# Exploring a minibinder's interface with a MarR family regulator

The target is a MarR family winged helix-turn-helix transcriptional regulator from Epulopiscium sp. 'N.t. morphotype B'.

Target sequence: MKDDRSINRYLSQIYRKSIRFLQCKLAEEDVGCGQFTFLEQIFKYEGISQEELSNKLVIDKTTTARAVKKLEDKGYVRREKRINDKRTYGIYVTERAIAEHENIANAFRDLDNVFNDALTVSEKDTLINLLAKICNHSQMK

Starting binder sequence: PAERWIRYAEENKDDPERLKQALKDLGEELRRRARETGNQDLLEVAYKILEKAIGISKKPVFTPEDAEEIIRAVRELLEGL

Predicted complex (target, then binder):
């Protein structure tokens, strides 16, 4: 194709470049490449259930369960019965995760800054709205 | 509230283990309040304070300047709430 500009192609490239960026920034951390996004969300929404985490990330339950288990096995998270609903388990970060909090947060902030430097404020706002529109399209369930 | 937490930390700044415990107690209190209220900004502050408490144990030599820097950083975090 002489003009291979498609939304899907760019999204795929941006995703892979983002993962490589995070892997490079966090090379010395014991968090695996498939777990960064999950851990970042658990920091932000501590006490989130595994089902809520799966829904928030739009990642299937099996993949979510494996990522949470790997984080738990490495000592980054623990599951405890929730204060407000003792029939469900919430996911909480451990001291090991907290000790690495700033490094993980900075890596994600640095990635966001790459996007911000590439775009004007107006372009960023427009892009976010267009991406949200696609995400919320009924056929993208 | 914020001044009370700072005074507690300053009263313990000359003993690294006591300063660590004071910061841990503060961070865990803020973490608990953040979970009860859903306040993500407070949760972030709690994590930063807890990270500093953990960092005290990682230093082979902990100086008075280290303690003052940590207390200043915590004061700034609390004032941003």
């Amino acid at each position: 194709m002489k003009d291979d500009r498609s939304i899907n192609r760019y999204l795929s490239q941006i995703y892979r470049k983002s993962i490589r960026f995070l892997q490079c920034k966090l090379a010395e951390e014991d968090v695996g490449c498939g777990q960064f996004t999950f851990l970042e969300q658990i920091f932000k929404y501590e006490g989130i259930s595994q089902e809520e985490l799966s829904n928030k990330l739009v990642i299937d339950k099996t993949t979510t369960a494996r990522a949470v288990k790997k984080l738990e096995d490495k000592g980054y998270v623990r599951r405890e019965k929730r204060i407000n609903d003792k029939r469900t388990y919430g996911i909480y970060v451990t001291e090991r995760a907290i000790a690495e909090h700033e490094n993980i947060a900075n890596a994600f902030r640095d990635l966001d800054n790459v996007f911000n430097d590439a775009l004007t404020v107006s372009e960023k706002d427009t892009l976010i709205n267009l991406l949200a529109k696609i995400c919320n399209h009924s056929q993208m369930k | 509230p914020a001044e009370r937490w700072i005074r507690y930390a300053e009263e313990n700044k000359d003993d690294p283990e006591r300063l660590k415990q004071a910061l841990k107690d503060l961070g865990e209190e803020l973490r608990r309040r953040a979970r009860e209220t859903g306040n993500q900004d407070l949760l972030e502050v709690a994590y930063k304070i807890l990270e500093k408490a953990i960092g005290i144990s990682k230093k082979p030599v902990f100086t008075p300047e280290d303690a003052e820097e940590i207390i200043r950083a915590v004061r700034e975090l609390l004032e941003g709430l």

All structures and outcomes here are computed predictions, and none has been verified by experiment.

## Round 1

In the binder's third helix, Y47 packs against target F43, E46, V93, I98 and H101, hydrogen bonding to E46 and the F43 backbone. L50 rests on target I98. Are Y47→G and L50→R predicted to weaken the interaction?

Result: Yes, severely, and no reliable pose emerges. Glycine removes the ring and arginine puts charge beside a hydrophobic residue, so either could be responsible. The starting design remains the parent sequence, the best so far.

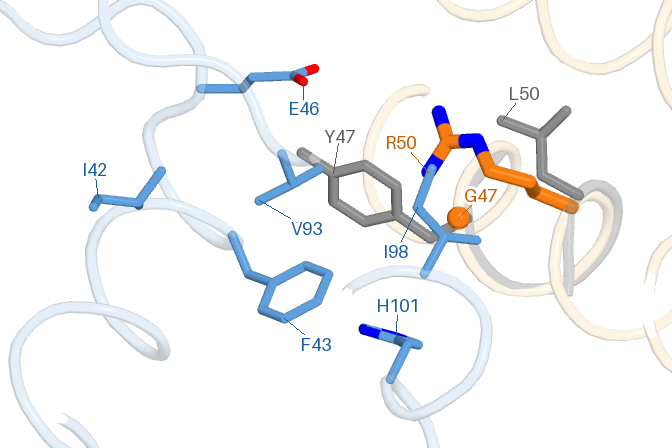
Y47→G and L50→R overlaid on the parent's pose near target F43 and I98, with old side chains gray, new ones orange and target residues blue. Here and below, any dashes link polar atoms that lie close in one sampled model; the discussion ignores those that don't recur across predictions.

## Round 2

Binder L43 grazes target F43, K44 and E46. Binder E51 lies against target A99 and E102, bonding to the latter's backbone despite their shared negative charge. Are L43→M and E51→G a predicted improvement?

Result: Yes, and both are carried forward. The new residues make only glancing contact, so relief of repulsion with E102 may explain the gain. Elsewhere, binder R35 now packs against target E46 and binder Q40 hydrogen bonds to target Y45, while Y47 loses its bond to E46.

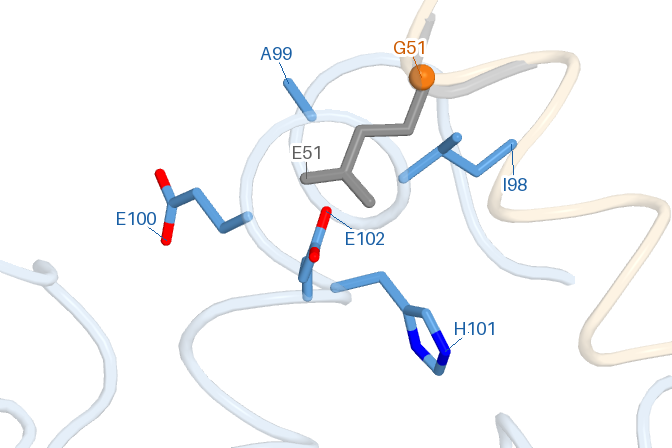
E51→G beside target I98, A99 and E102.

## Round 3

Binder Y47 still bonds to the target's F43 backbone and contacts F43, V93, I98 and H101, while L50 meets I98. Do the predictions say to avoid Y47→N with L50→F?

Result: Yes, predicted binding drops sharply, with no dependable pose. Asparagine may be too small and polar for this patch, or phenylalanine too bulky beside it.

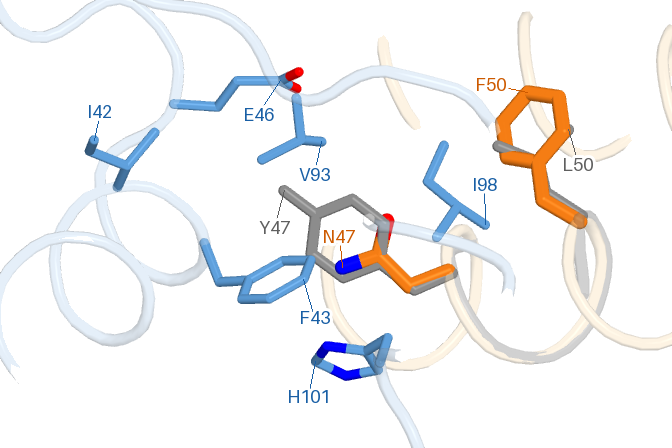
Y47→N and L50→F overlaid on the parent's pose near target F43, I98 and H101.

## Round 4

Binder Q40, at the start of helix 3, lies against target K44 and Y45 and hydrogen bonds to Y45. Y47 occupies the patch around target F43. Do Q40→P and Y47→L compromise predicted binding?

Result: They don't; they strengthen it, and both join the parent sequence. P40 keeps the packing, and L47 contacts target F43, I98 and H101. Binder M43 settles against target E46, while binder E44 loses its hydrogen bond to H101. Proline may steady the helix's first turn, and nonpolar packing at 47 appears sufficient without tyrosine's hydroxyl.

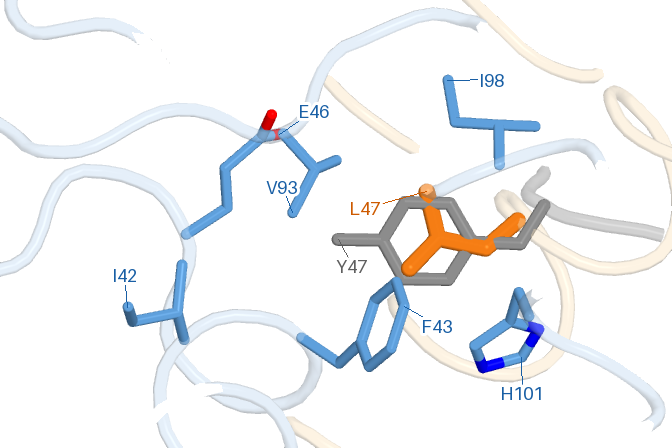
Y47→L among target F43, I98 and H101.

## Round 5

Binder R35, in helix 2, forms a salt bridge with target E46 and packs against it and Y92. Binder M43 also touches E46. Do R35→K and M43→F leave predicted binding unchanged?

Result: No, it falls steeply and the pose becomes uncertain. Lysine keeps the charge but lacks arginine's broad, flat tip, and a rigid ring at 43 may crowd E46.

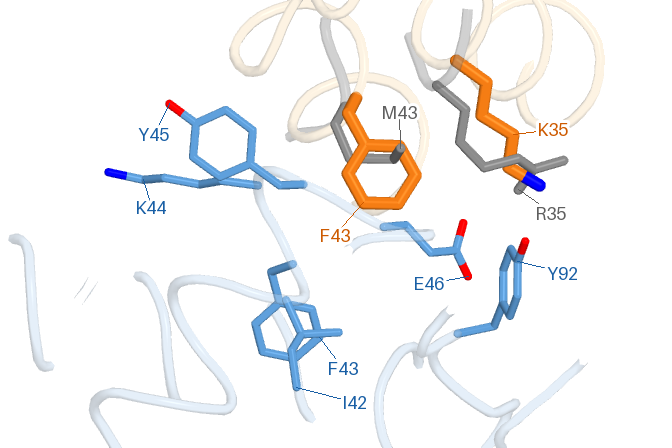
R35→K and M43→F near target K44, E46 and Y92.

## Round 6

Binder P40 sits against target K44 and Y45, and L47 against F43, I98 and H101. Are P40→I and L47→V expected to weaken the interaction?

Result: Yes, greatly. Both replacements keep the same partners, so their contacts do not explain the loss. Binder R35 stops packing against target E46 and approaches the like-charged R78. Isoleucine and valine branch next to the backbone, which may suit this helix poorly.

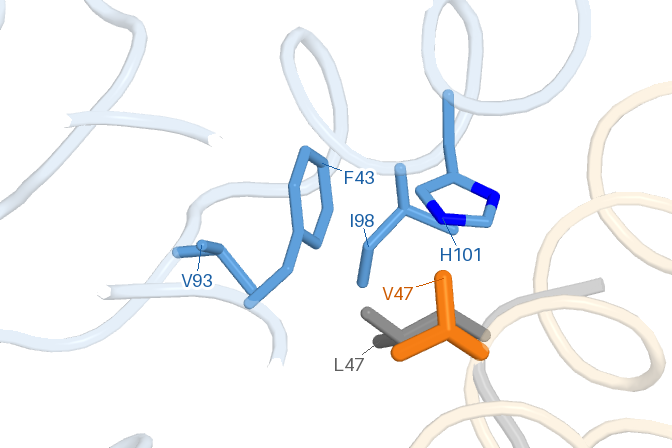
L47→V facing target F43, V93, I98 and H101.

## Round 7

In helix 2, binder R31 forms a salt bridge with target E46 and bonds to the V93 backbone, close to positive R78. In helix 3, binder K48 lies near target R109. Are R31→Y and K48→E a predicted improvement on the parent sequence?

Result: No, a large step backward, without a credible pose. Glutamate at 48 should ease repulsion from R109, so losing R31's salt bridge is the likelier cause.

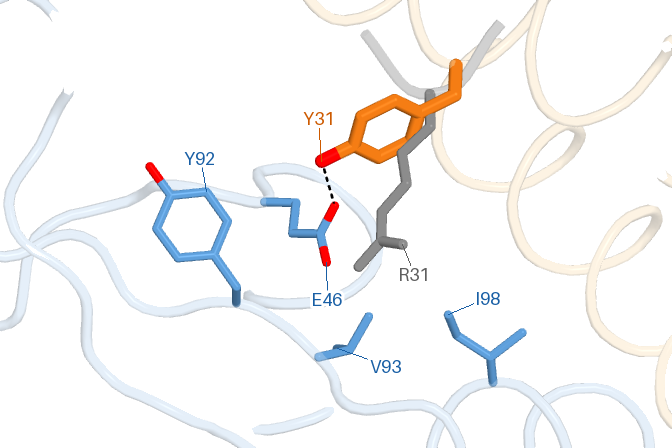
R31→Y near target E46, Y92 and V93.

## Round 8

Binder A34 in helix 2 and N39 in the following loop have no steady target contact, while binder E44 now pairs with target R109. Should A34→G, N39→D and E44→D be avoided, according to the predictions?

Result: No, they boost predicted binding, and all are kept. The shorter D44 trades the salt bridge for a hydrogen bond to target H101. Binder M43 gains packing against target K44, and binder K48 against E102. G34 and D39 make no steady contact, though aspartate may stabilize the start of helix 3. No single mutation can be credited.

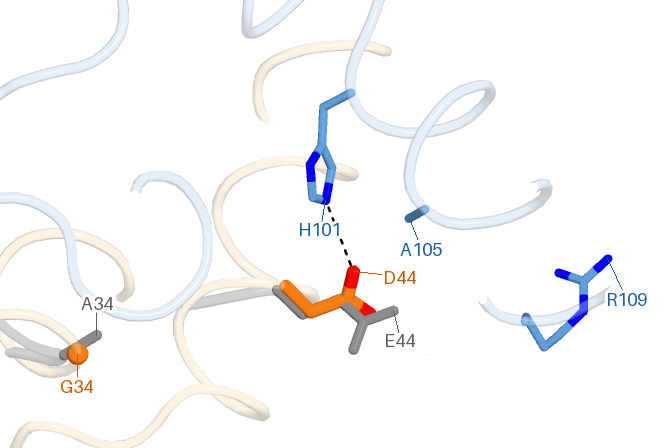
E44→D and A34→G, with target H101, A105 and R109.

## Round 9

Binder R31 engages target E46 and V93, L47 covers the F43 patch, and K52 in helix 3 forms a salt bridge with target E102. Do R31→D, L47→M and K52→R compromise predicted binding?

Result: Yes, badly, and the model cannot place the binder reliably. The mutations at 47 and 52 are conservative, so suspicion falls on D31, which sets negative charge against E46.

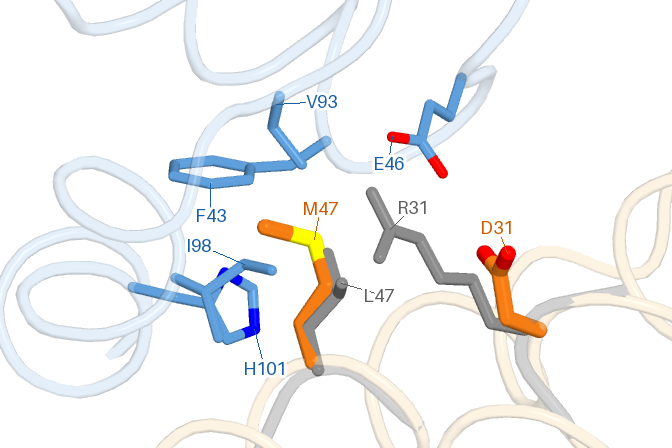
L47→M and R31→D overlaid on the parent's pose near target F43, E46 and V93.

## Round 10

Binder D44 hydrogen bonds to target H101. Farther along helix 3, I54 packs against target E95, I98 and A99. Do D44→R and I54→Y leave predicted binding unchanged?

Result: No, it goes far down, with no trustworthy pose. Arginine could be repelled by target R109, and tyrosine may be too large to lie against the target's helix.

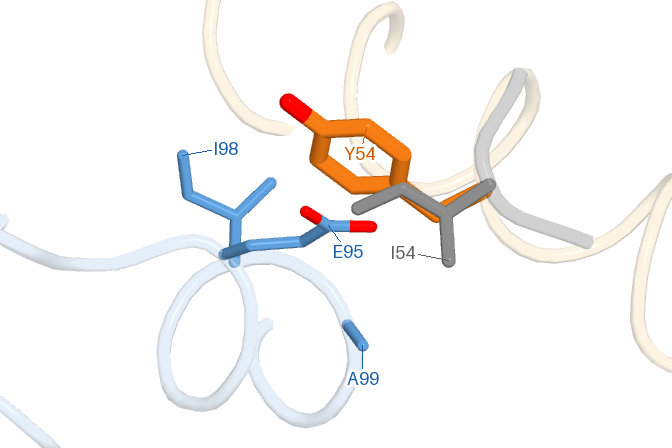
I54→Y beside target E95, I98 and A99.

## Round 11

Binder L47 contacts target F43, I98 and H101, and binder K52 pairs with target E102. Are L47→K and K52→E predicted to weaken the interaction?

Result: Yes, drastically, leaving the pose unresolved. Both are plausible culprits: one puts charge into a largely nonpolar patch, and the other turns attraction to E102 into repulsion.

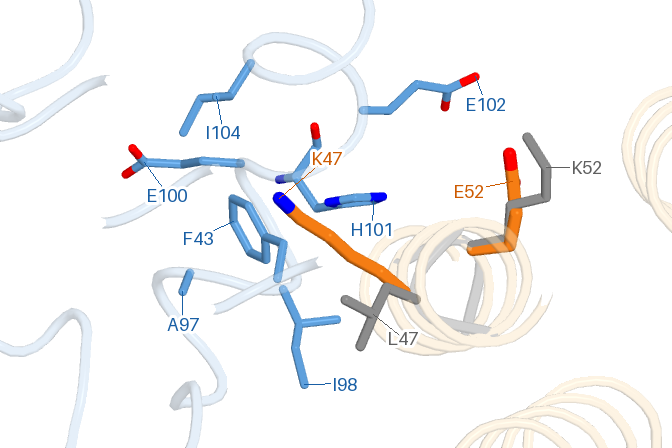
L47→K and K52→E overlaid on the parent's pose near target F43, H101 and E102.

## Round 12

Binder R31 and R35 both form salt bridges with target E46, and they also reach V93 and Y92, respectively. Would R31→E with R35→K be a predicted improvement?

Result: No, a major setback, with no convincing pose. As in round 9, an acid at 31 probably repels E46, though lysine at 35 may contribute.

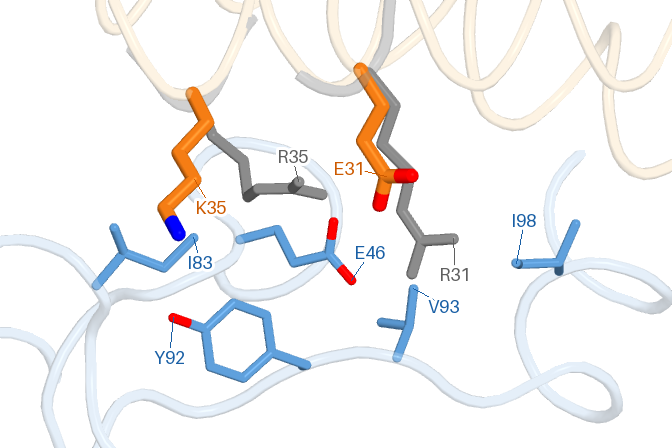
R31→E and R35→K overlaid on the parent's pose near target E46, Y92 and V93.

## Round 13

Binder M43 nestles against target K44 and E46, and binder K48 against target E102. Do the predictions advise avoiding M43→R with K48→L?

Result: Yes, predicted binding drops heavily. R43 contacts target Y45 instead, L48 touches H101 and E102, and L47 gains V93. However, binder R31 loses its backbone bond to V93, R35 its packing on E46, and L50 its contact with I98. A third arginine near E46 may disturb how the binder sits.

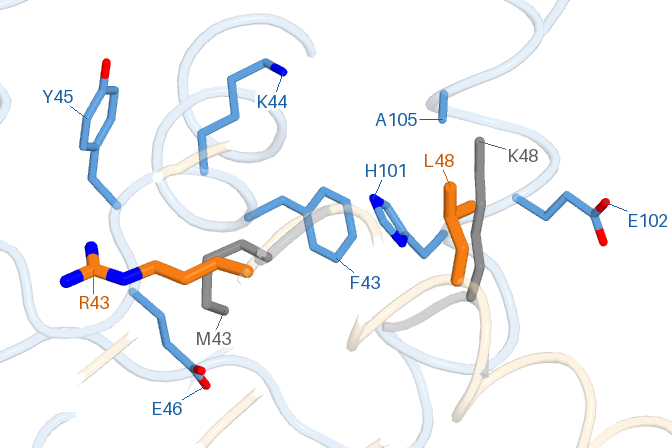
M43→R and K48→L with target K44, Y45, E46, H101 and E102.

## Round 14

Binder R35 meets target E46 and Y92, P40 meets K44 and Y45, and L50 meets I98. Do R35→I, P40→Q and L50→V compromise predicted binding?

Result: Yes, severely, and no firm pose is found. Earlier parent sequences tolerated Q40, which points toward the lost salt bridge at 35 or the shorter side chain at 50.

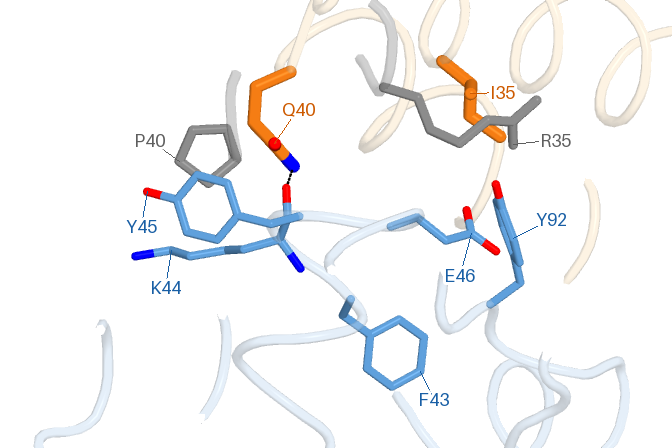
R35→I and P40→Q near target Y45, E46 and Y92.

## Round 15

Binder R35 spans target E46 and Y92, while P40 leans on target K44 and Y45. Do R35→V and P40→A leave predicted binding unchanged?

Result: No, it goes down, though less steeply than in round 14. A40 keeps proline's partners. V35 touches E46 but loses the salt bridge and Y92, which probably accounts for some of the decline. A pose can evidently survive without R35.

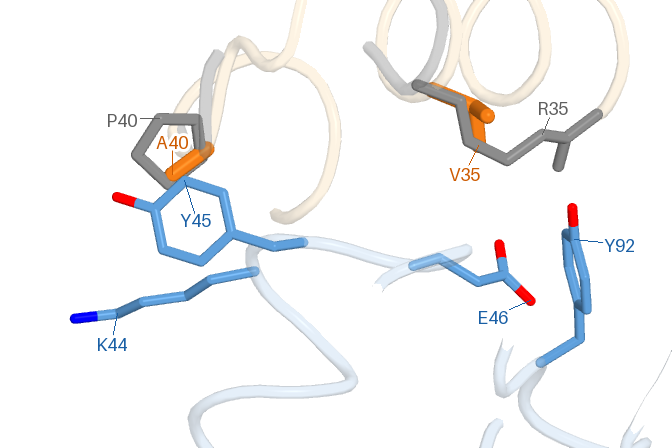
P40→A and R35→V beside target K44, Y45, E46 and Y92.

## Round 16

Along helix 3, binder P40 touches target K44 and Y45, L47 the F43 patch, and I54 target E95, I98 and A99. Are P40→Y, L47→Y and I54→N expected to weaken the interaction?

Result: Yes, by a wide margin. Y47 recovers its original contacts, but Y40 misses Y45 and N54 only brushes E95 and I98. Binder M43 loses target K44, and K48 its packing on E102. Since earlier parent sequences accommodated Y47, poorer packing at 40 or 54 is the likelier explanation.

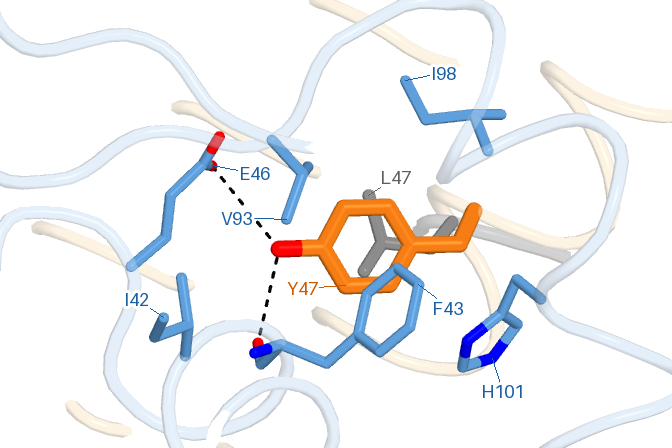
L47→Y among target F43, E46, V93, I98 and H101.

## Round 17

Binder D44 bonds to target H101, while L47 and I54 both pack against target I98 and nearby residues. Are D44→G, L47→R and I54→K a predicted improvement?

Result: No, a long step backward, without a reliable pose. Charges around I98 probably spoil the hydrophobic contact, and glycine also gives up the H101 bond.

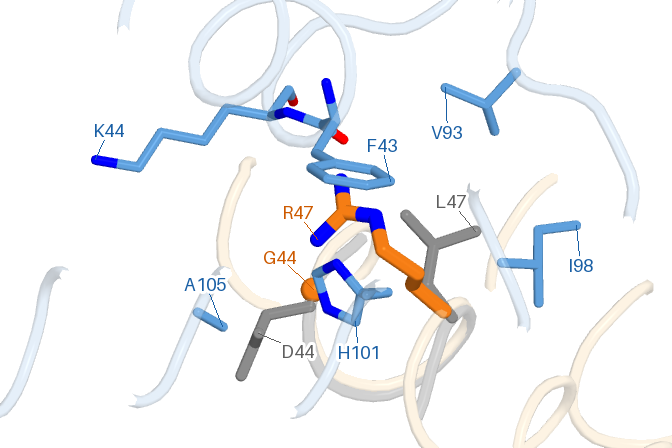
L47→R and D44→G overlaid on the parent's pose near target F43, I98 and H101.

## Round 18

Binder D44 and L47 both contact target H101, and L47 and L50 share target I98. Should D44→S, L47→I and L50→I be avoided, on the model's evidence?

Result: Yes, predicted binding drops sharply. The isoleucines keep the leucines' partners, but S44 makes no steady contact. Binder K48 stops packing on target E102 and I54 loses A99, although binder K24 gains a salt bridge with target E95. The missing H101 bond or, as in round 6, branching near the backbone may be responsible.

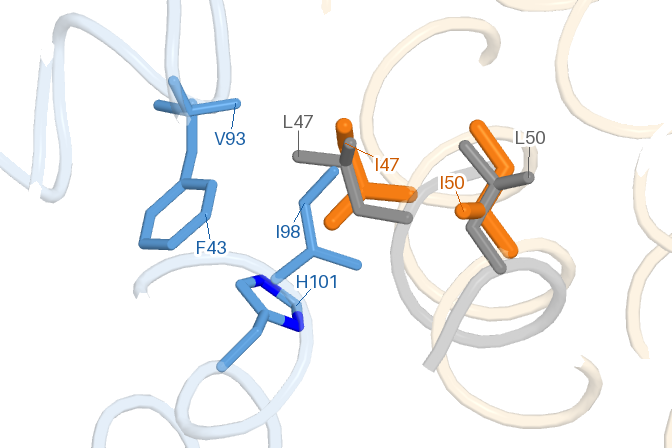
L47→I and L50→I against target F43, V93, I98 and H101.

## What the predictions favor

The best design comes from round 8 and carries A34→G, N39→D, Q40→P, L43→M, E44→D, Y47→L and E51→G. It is predicted to bind far better than the starting design, with a confidently modelled interface.

Final binder sequence: PAERWIRYAEENKDDPERLKQALKDLGEELRRRGRETGDPDLMDVALKILGKAIGISKKPVFTPEDAEEIIRAVRELLEGL

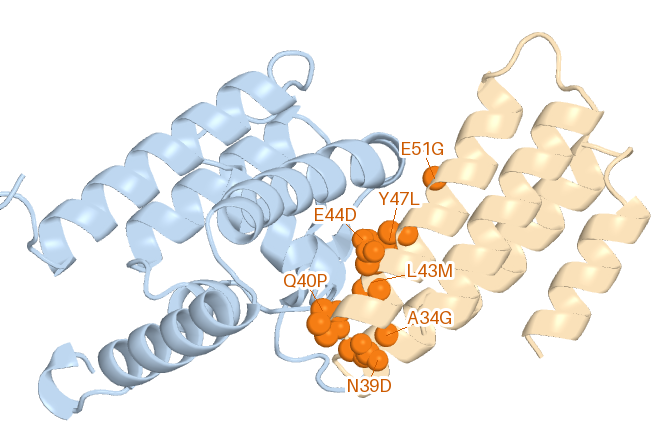
The final complex, with the target pale blue, the binder pale orange and side chains that differ from the start as orange spheres.

Every round changed several residues, so preferences at individual positions are inferences. The predictions favor a nonpolar core on binder helix 3: L47 against target F43, I98 and H101, with L50 and I54 also covering I98. Beside it, they favor arginines at binder 31 and 35 pairing with target E46, and P40 and M43 against the target's K44–E46 stretch. Binder D44 supplies a hydrogen bond to target H101, while K48 and K52 suit negative E102, with glycine replacing the acid at 51.

The combinations to avoid, by these predictions, put charged or small polar residues in the core, acids at 31 or 52, or bulky rings at 40, 43, 50 or 54. Even valine or isoleucine in place of the core leucines appears only in much poorer designs, so shape seems to matter alongside hydrophobicity.